Client: A loop phenylalanine stands out among the small residues of this site. The target is an actinomycete 3-ketoacyl-ACP reductase: MTAPQTPASVTVITGGAGTLGTAMAERMSEESDIVVLLDRDEAAVGAVAAELADRTGRSVVGWRADVSDEGDIQASVDRIAGTYGRLDRLVNNAAINRRGSLADQDPLTWDEAMAVNLRGPMLLCRAALSLWHRTGWGRVVNIASRTWLGGGPTSYVTSKAGVVGLTRTLAVELGPFGVTVNAVAPSMIATGFTTAGRDEAQFRELTERHLRLTPMGRLATPADVAEAVAFLASDKAGFITGEVLHVCGGAQLAATP

The starting design is a 63-residue minibinder: GLSPYERDLKLEKEEQEERLRNIAKSEARRLAKAAGPEDKEKIRKMFGRAMENVKNEPAAQEY

Predicted starting complex, target first:
């Protein structure tokens, strides 16, 4: 029998029960000893992790955490420290999008968007500091949004623009410790689901507008985003920090849809 | 021929169906190994939530 092995590479992904989080989890598992998925939906994230592990043979676990809750964040990072002794890569993917224009913006839903989309990433990075100080190596990839350039729902766009600011300021602060901090800003992503509160005509019209503005002539897929995240989280991206990588097929170069 | 919209929708529907099949397959493997009825119920609840999430995920999302 071989001795138990301590992992040499630990990746944490928030929003792990979602389609994008699942795609990133699968891709990052190819280069990680352990992938830890965090999501507030305990049952769903447990099942996603189990399915990935069963299908790929890779080590993927799913734990409950609400990134808007400082206590959940602290407990999660303490558990990572106690279980694995390190946290190497952090993908801040958990997000909510409370649709609405300025006229309809409820302050409570605004606060929810900020707490999940912006404060959560900050708190997770803060909680991981001692682990990065010890190892001298880290990668943070924040999932932003092309909408920071072009507009959209008031609270969502504001929170995702804030993520760009967070990315840049933490890149400056954490660079001396061997930690890079970057963002991936996707355009519209095809997720393979129902219309989720939109009728088919509205969904088709929105999608066709995005396609007209996308030089590559298709929507992004979760895999397109996962490859960009994996690159920014790799050793090979070690001199890239404070950047926002648009994964948009060129749509970021056009006027808003 | 299929428009770009129709092509993307078809591919994404195929991806959704594959994800549901993979979840069901993992559930079946775990149920076969379960120690007893309580473990089986936990497994069904977990995987049912994941399947529900796949079916109910918002359309395309602006990220």
């Amino acid at each position: 029998m071989t001795a138990p092995q301590t992992p040499a590479s630990v990746t944490v992904i928030t929003g792990g029960a979602g389609t994008l989080g699942t795609a990133m989890a699968e891709r990052m598992s190819e280069e990680s000893d352990i992938v830890v998925l965090l999501d507030r939906d305990e049952a769903a994230v447990g099942a996603v992790a189990a399915e990935l592990a069963d299908r790929t043979g890779r080590s993927v676990v799913g734990w409950r955490a609400d990134v808007s809750d400082e206590g959940d964040i602290q407990a999660s990072v303490d558990r990572i420290a106690g279980t694995y002794g390190r946290l190497d890569r952090l993908v801040n993917n958990a997000a909510i999008n409370r649709r609405g224009s300025l006229a309809d913006q409820d302050p409570l839903t605004w606060d929810e968007a900020m707490a999940v989309n912006l404060r959560g990433p900050m708190l997770l990075c803060r909680a991981a500091l001692s682990l990065w100080h010890r190892t001298g190596w880290g990668r943070v990839v924040n999932i932003a949004s092309r909408t920071w350039l072009g507009g959209g729902p008031t609270s969502y766009v504001t929170s995702k623009a804030g993520v760009v600011g967070l990315t840049r300021t933490l890149a400056v602060e954490l660079g001396p410790f061997g930690v890079t901090v970057n963002a991936v800003a996707p355009s519209m992503i095809a997720t393979g689901f129902t219309t989720a509160g939109r009728d088919e005509a509205q969904f088709r019209e929105l999608t066709e507008r995005h396609l007209r503005l996308t030089p590559m002539g298709r929507l992004a897929t979760p895999a397109d985003v996962a490859e960009a995240v994996a690159f920014l989280a790799s050793d090979k991206a070690g001199f890239i920090t404070g950047e926002v990588l648009h994964v948009c097929g060129g749509a970021q170069l056009a006027a808003t849809p | 021929g299929l428009s770009p919209y129709e092509r993307d929708l078809k591919l994404e529907k195929e991806e959704q169906e594959e994800r549901l099949r993979n979840i069901a397959k993992s559930e079946a493997r775990r149920l076969a190994k379960a120690a007893g009825p309580e473990d089986k119920e936990k497994i069904r609840k977990m995987f049912g939530r994941a399947m529900e999430n796949v079916k109910n995920e918002p359309a395309a999302q602006e990220y």

Consultant: That is target F193. The binder has two helices and a tail, which runs alongside that loop. Every structure and binding effect here is predicted by computation rather than measured.

Client: Do E57→L and Y63→Q, in the binder's tail, compromise recognition?

Consultant: Yes, predicted recognition is severely compromised. E57 originally hydrogen-bonds to target T19, while Y63 rests against target L20, P186 and I189. The mutant has no reliable placement. Either loss could be responsible, and the start remains the working design.

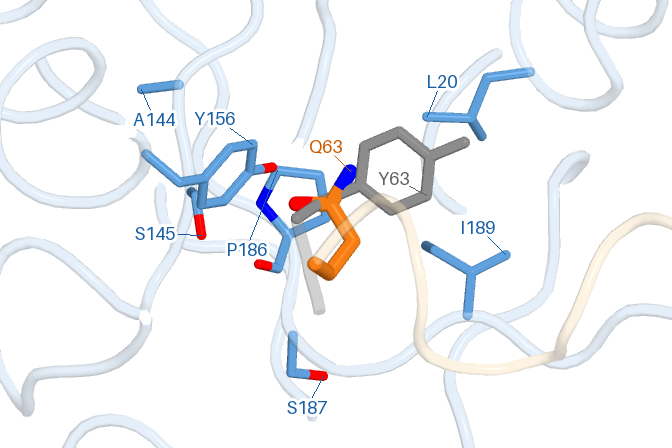
Binder Y63→Q, with the old side chain gray, the new one orange, and target residues including L20, P186 and I189 blue. Each close-up shows one of several predicted models, with close polar atoms joined by dashes; the text follows the consensus of the predictions, so the two can differ.

Client: Weaker or stronger: the binder with Q61→K?

Consultant: Much weaker, by prediction. This tail glutamine shares a backbone hydrogen bond with target I189, and with lysine no convincing complex forms. Lysine has the same backbone, so that contact alone doesn't explain it.

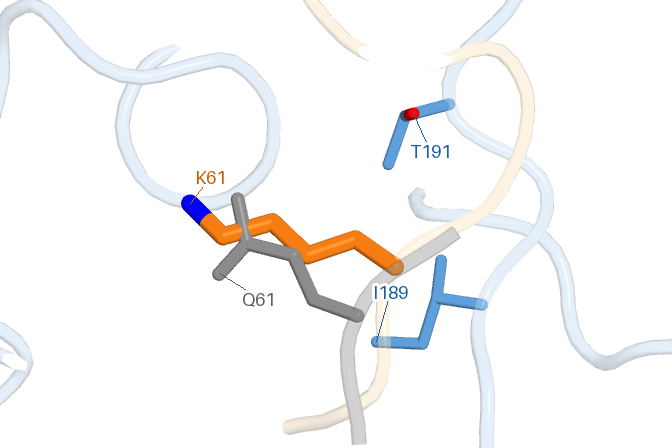
Binder Q61→K beside target I189 and T191.

Client: Does R49→L make this a better binder?

Consultant: No, a worse one is predicted. On the second helix, R49 forms a salt bridge with target D41 and touches A43 and A44. Leucine keeps only the A43 contact, suggesting that the charge pairing matters.

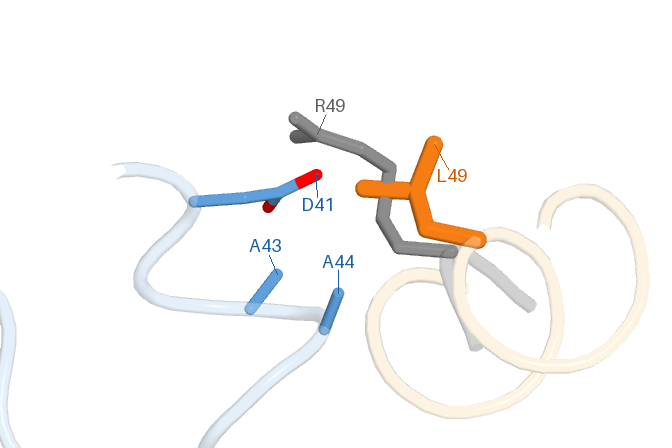
Binder R49→L with target D41, A43 and A44.

Client: Does R29→S compromise recognition?

Consultant: Yes, modelled recognition suffers. From the first helix, arginine hydrogen-bonds to the backbone of target D54. Serine, probably too short to reach, makes no lasting contact.

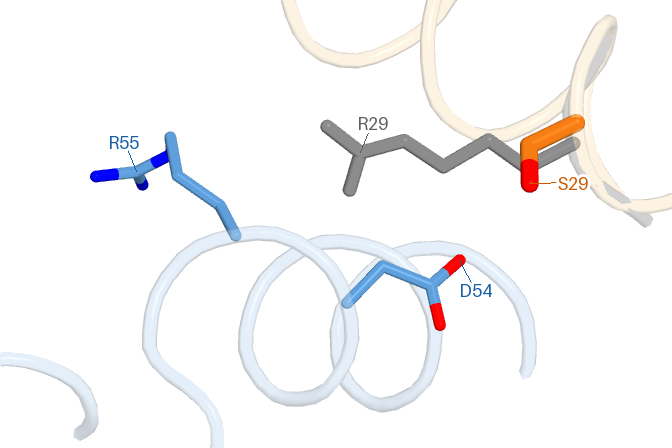
Binder R29→S near target D54 and R55.

Client: Weaker or stronger with Q61→S?

Consultant: Far weaker, the predictions say. The tail's backbone pairing with target I189 gives way to an uncertain placement. With both a long and a short replacement failing, glutamine itself may help seat the tail.

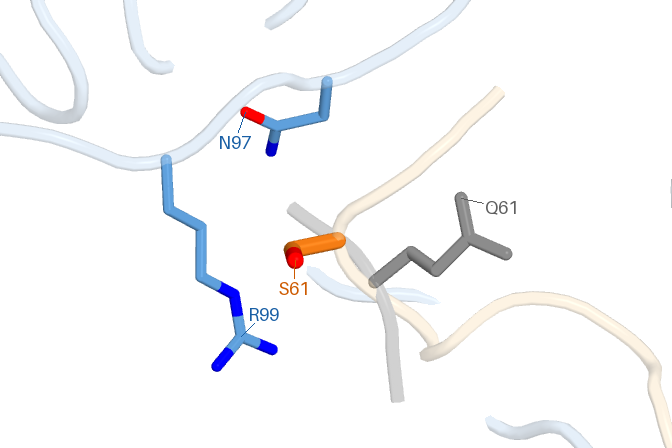
Binder Q61→S with target N97 and R99.

Client: Do R19→M and E57→F make a better binder?

Consultant: No, a much worse one is expected. Binder R19, on the first helix, and E57 both hydrogen-bond to target T19. Neither hydrophobic replacement can do likewise, which may be why no dependable complex emerges, but their effects can't be separated.

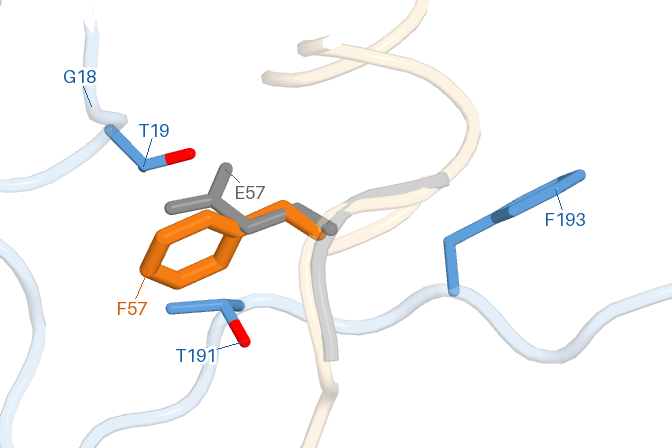
Binder E57→F among target G18, T19, T191 and F193.

Client: Does A59→P compromise recognition?

Consultant: Yes, badly, in the prediction. This tail alanine nestles against target F193 and F203, whereas proline leaves the binding mode unresolved. Proline restricts the backbone and lacks an amide hydrogen, and either could spoil a close fit.

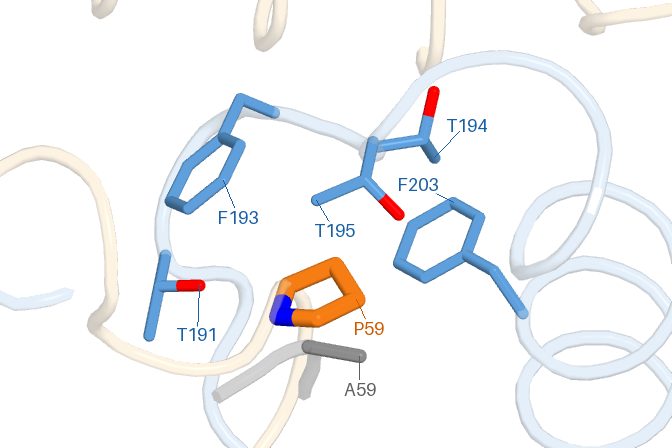
Binder A59→P near target T191, F193 and F203.

Client: Weaker or stronger with R7→Q and E57→M?

Consultant: Predicted binding is far weaker. R7, on the first helix, only grazes target G217, while E57 contacts target T19 and T191; the mutant can't be placed with confidence. Suspicion falls on hydrophobic residues at 57, though each comes with another mutation.

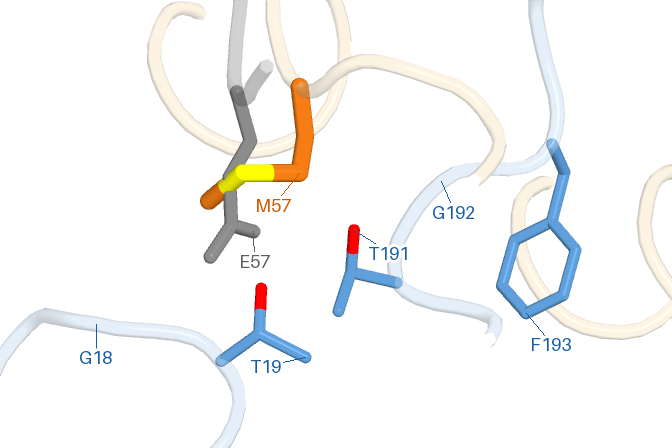
Binder E57→M beside target T19, T191 and F193.

Client: Does D8→M make a better binder?

Consultant: Yes, it does, as modelled. On the first helix, aspartate touches target R218 and hydrogen-bonds to the L219 backbone. Methionine instead lies against target A190, T207 and L219, a largely nonpolar patch that plausibly suits it better. Binder E57 also gains a backbone hydrogen bond with target F193. This becomes the working design.

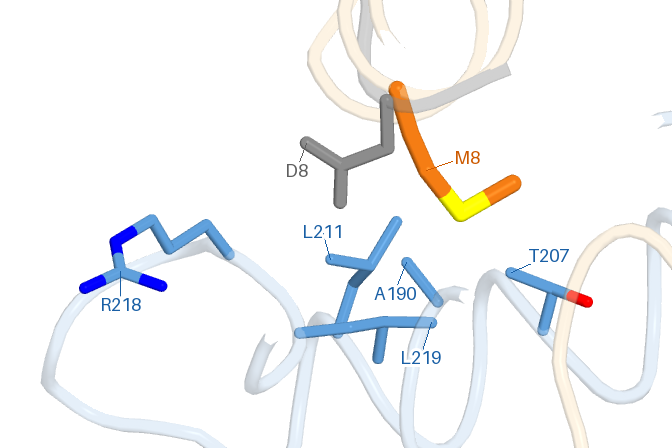
Binder D8→M with target A190, T207, R218 and L219.

Client: Does E12→S compromise recognition?

Consultant: No, predicted recognition improves. This first-helix glutamate touches target A190 and G192 and hydrogen-bonds to the G192 backbone. Serine keeps just the bond, and binder M8 loses contact with target T207. Fewer contacts don't explain a gain, but perhaps a small, neutral group is easier to accommodate against the loop. S12 joins the working design.

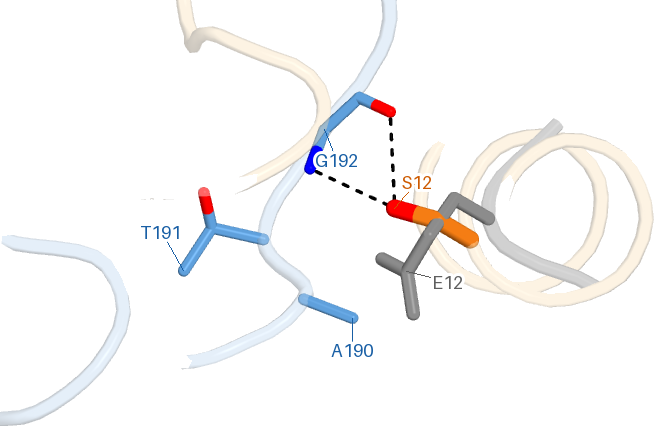
Binder E12→S beside target A190, T191 and G192.

Client: Weaker or stronger with K55→R?

Consultant: Neither, by prediction. Late in the second helix, either side chain merely brushes target F193 and T194, and the charge is the same. The working design keeps lysine.

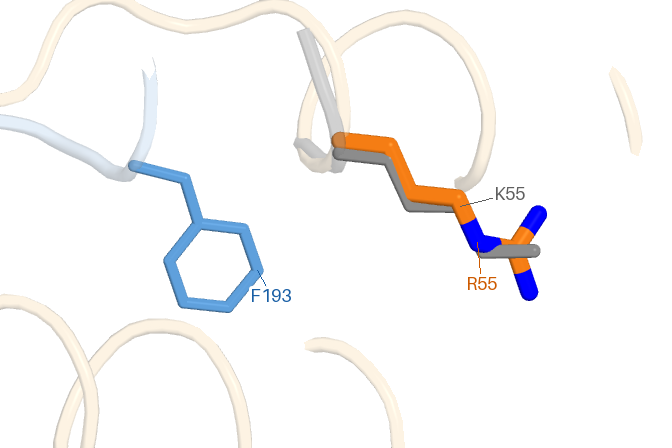
Binder K55→R near target F193.

Client: Does Y63→H make a better binder?

Consultant: No, it's predicted to be about the same. Like tyrosine, histidine sits against target L20, P186 and I189 and bonds through its backbone to target S145. A smaller flat ring seems sufficient, but the working design retains tyrosine.

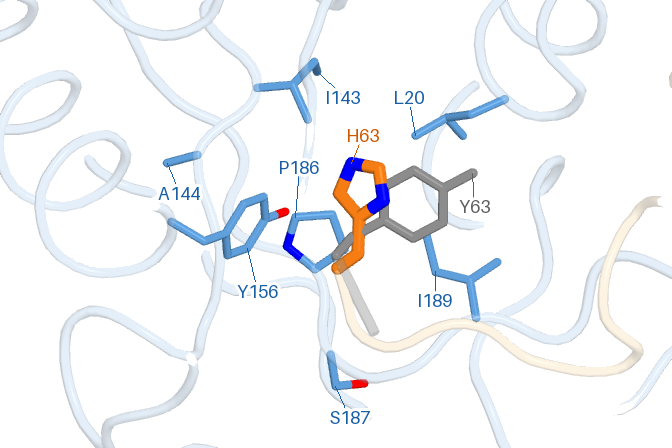
Binder Y63→H among target L20, P186 and I189.

Client: Do E15→M and K55→R together compromise recognition?

Consultant: No, modelled recognition improves. E15, on the first helix, has no consistent partner, whereas methionine reaches the nonpolar target residues A190 and P222. R55 only skims target T194. Since K55→R alone changes little, methionine probably supplies the gain. Both mutations enter the working design.

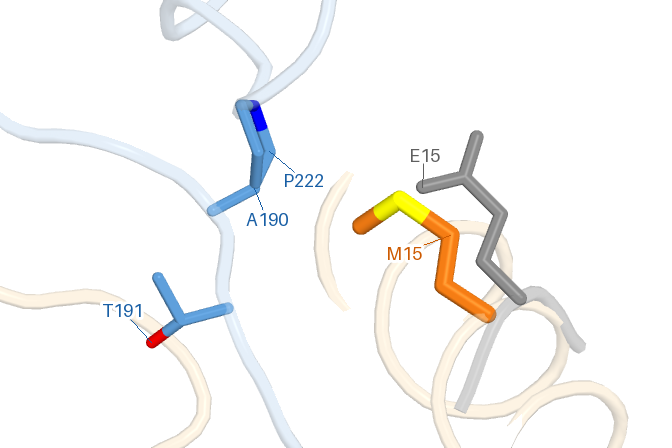
Binder E15→M with target A190, T191 and P222.

Client: Weaker or stronger with M15→W and S26→R?

Consultant: Much weaker is the expectation. Beforehand, M15 meets target A190 and P222, while S26, further along that helix, touches target E51 and hydrogen-bonds to D54. Afterwards, no trustworthy arrangement appears. Either larger side chain might crowd the interface, even arginine facing acidic neighbours.

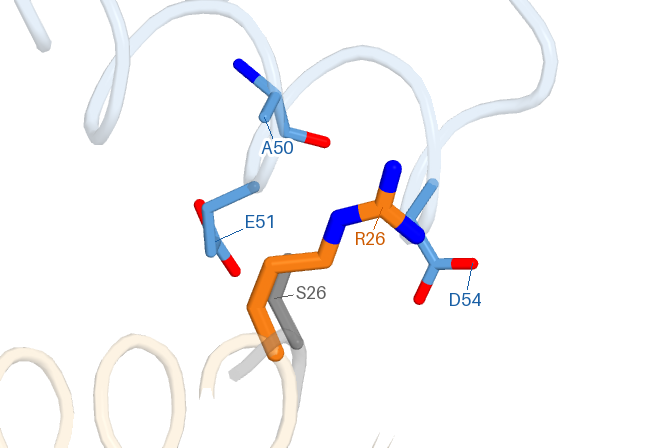
Binder S26→R near target A50, E51 and D54.

Client: Do E57→R and E62→N make a better binder?

Consultant: No, computed binding is little different. The binder shifts, however. Position 57 exchanges hydrogen bonds with target T19, F193 and T194 for a salt bridge to target D39 and contacts with A17 and G18. Position 62 stays against target M188 but trades its hydrogen bond to H210 for bonds to T191 and the I189 backbone. The new contacts may offset the lost ones. The working design is unchanged.

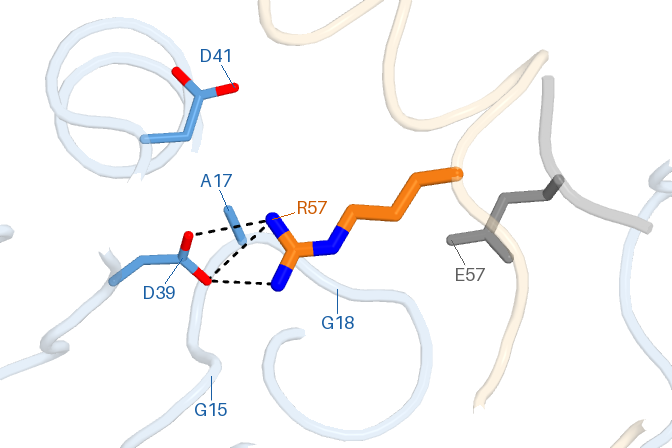
Binder E57→R, with the old binder laid onto the new pose, near target A17, G18 and D39.

Client: Which design ranks highest overall?

Consultant: The one carrying D8→M, E12→S, E15→M and K55→R. It is predicted to bind far better than the start, with a confidently modelled interface: GLSPYERMLKLSKEMQEERLRNIAKSEARRLAKAAGPEDKEKIRKMFGRAMENVRNEPAAQEY

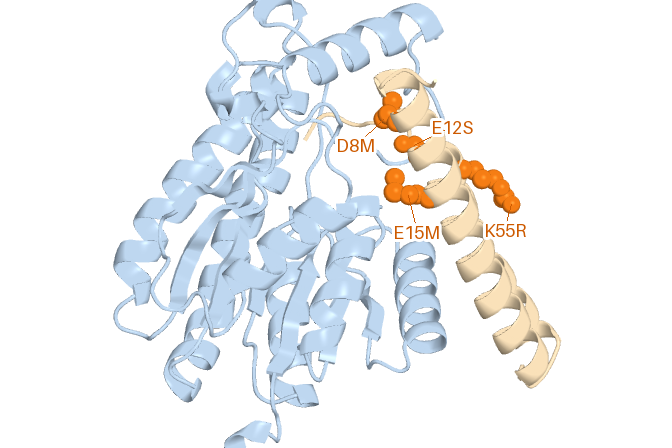
The whole final complex, with the target pale blue, the binder pale orange and side chains that differ from the start as orange spheres.

Client: So what does this target want from a binder?

Consultant: Along the binder's first helix, the predictions favor flexible, nonpolar methionines at 8 and 15, covering target A190, L219 and P222, and a small hydrogen-bonding serine at 12 facing target G192. They also favor arginines at 29 and 49, reaching the backbone of target D54 and the charge of target D41, respectively.

In the tail, they favor alanine at 59 against target F193 and F203, and a ring, tyrosine or histidine, at 63. Glutamine is preferred at 61, where in the best design it hydrogen-bonds to target T191 as well as pairing with the I189 backbone.

They argue against proline at 59, lysine or serine at 61, serine at 29 and leucine at 49. Hydrophobic residues at 57 and extra bulk at 15 and 26 also look risky, though that evidence comes only from paired mutations.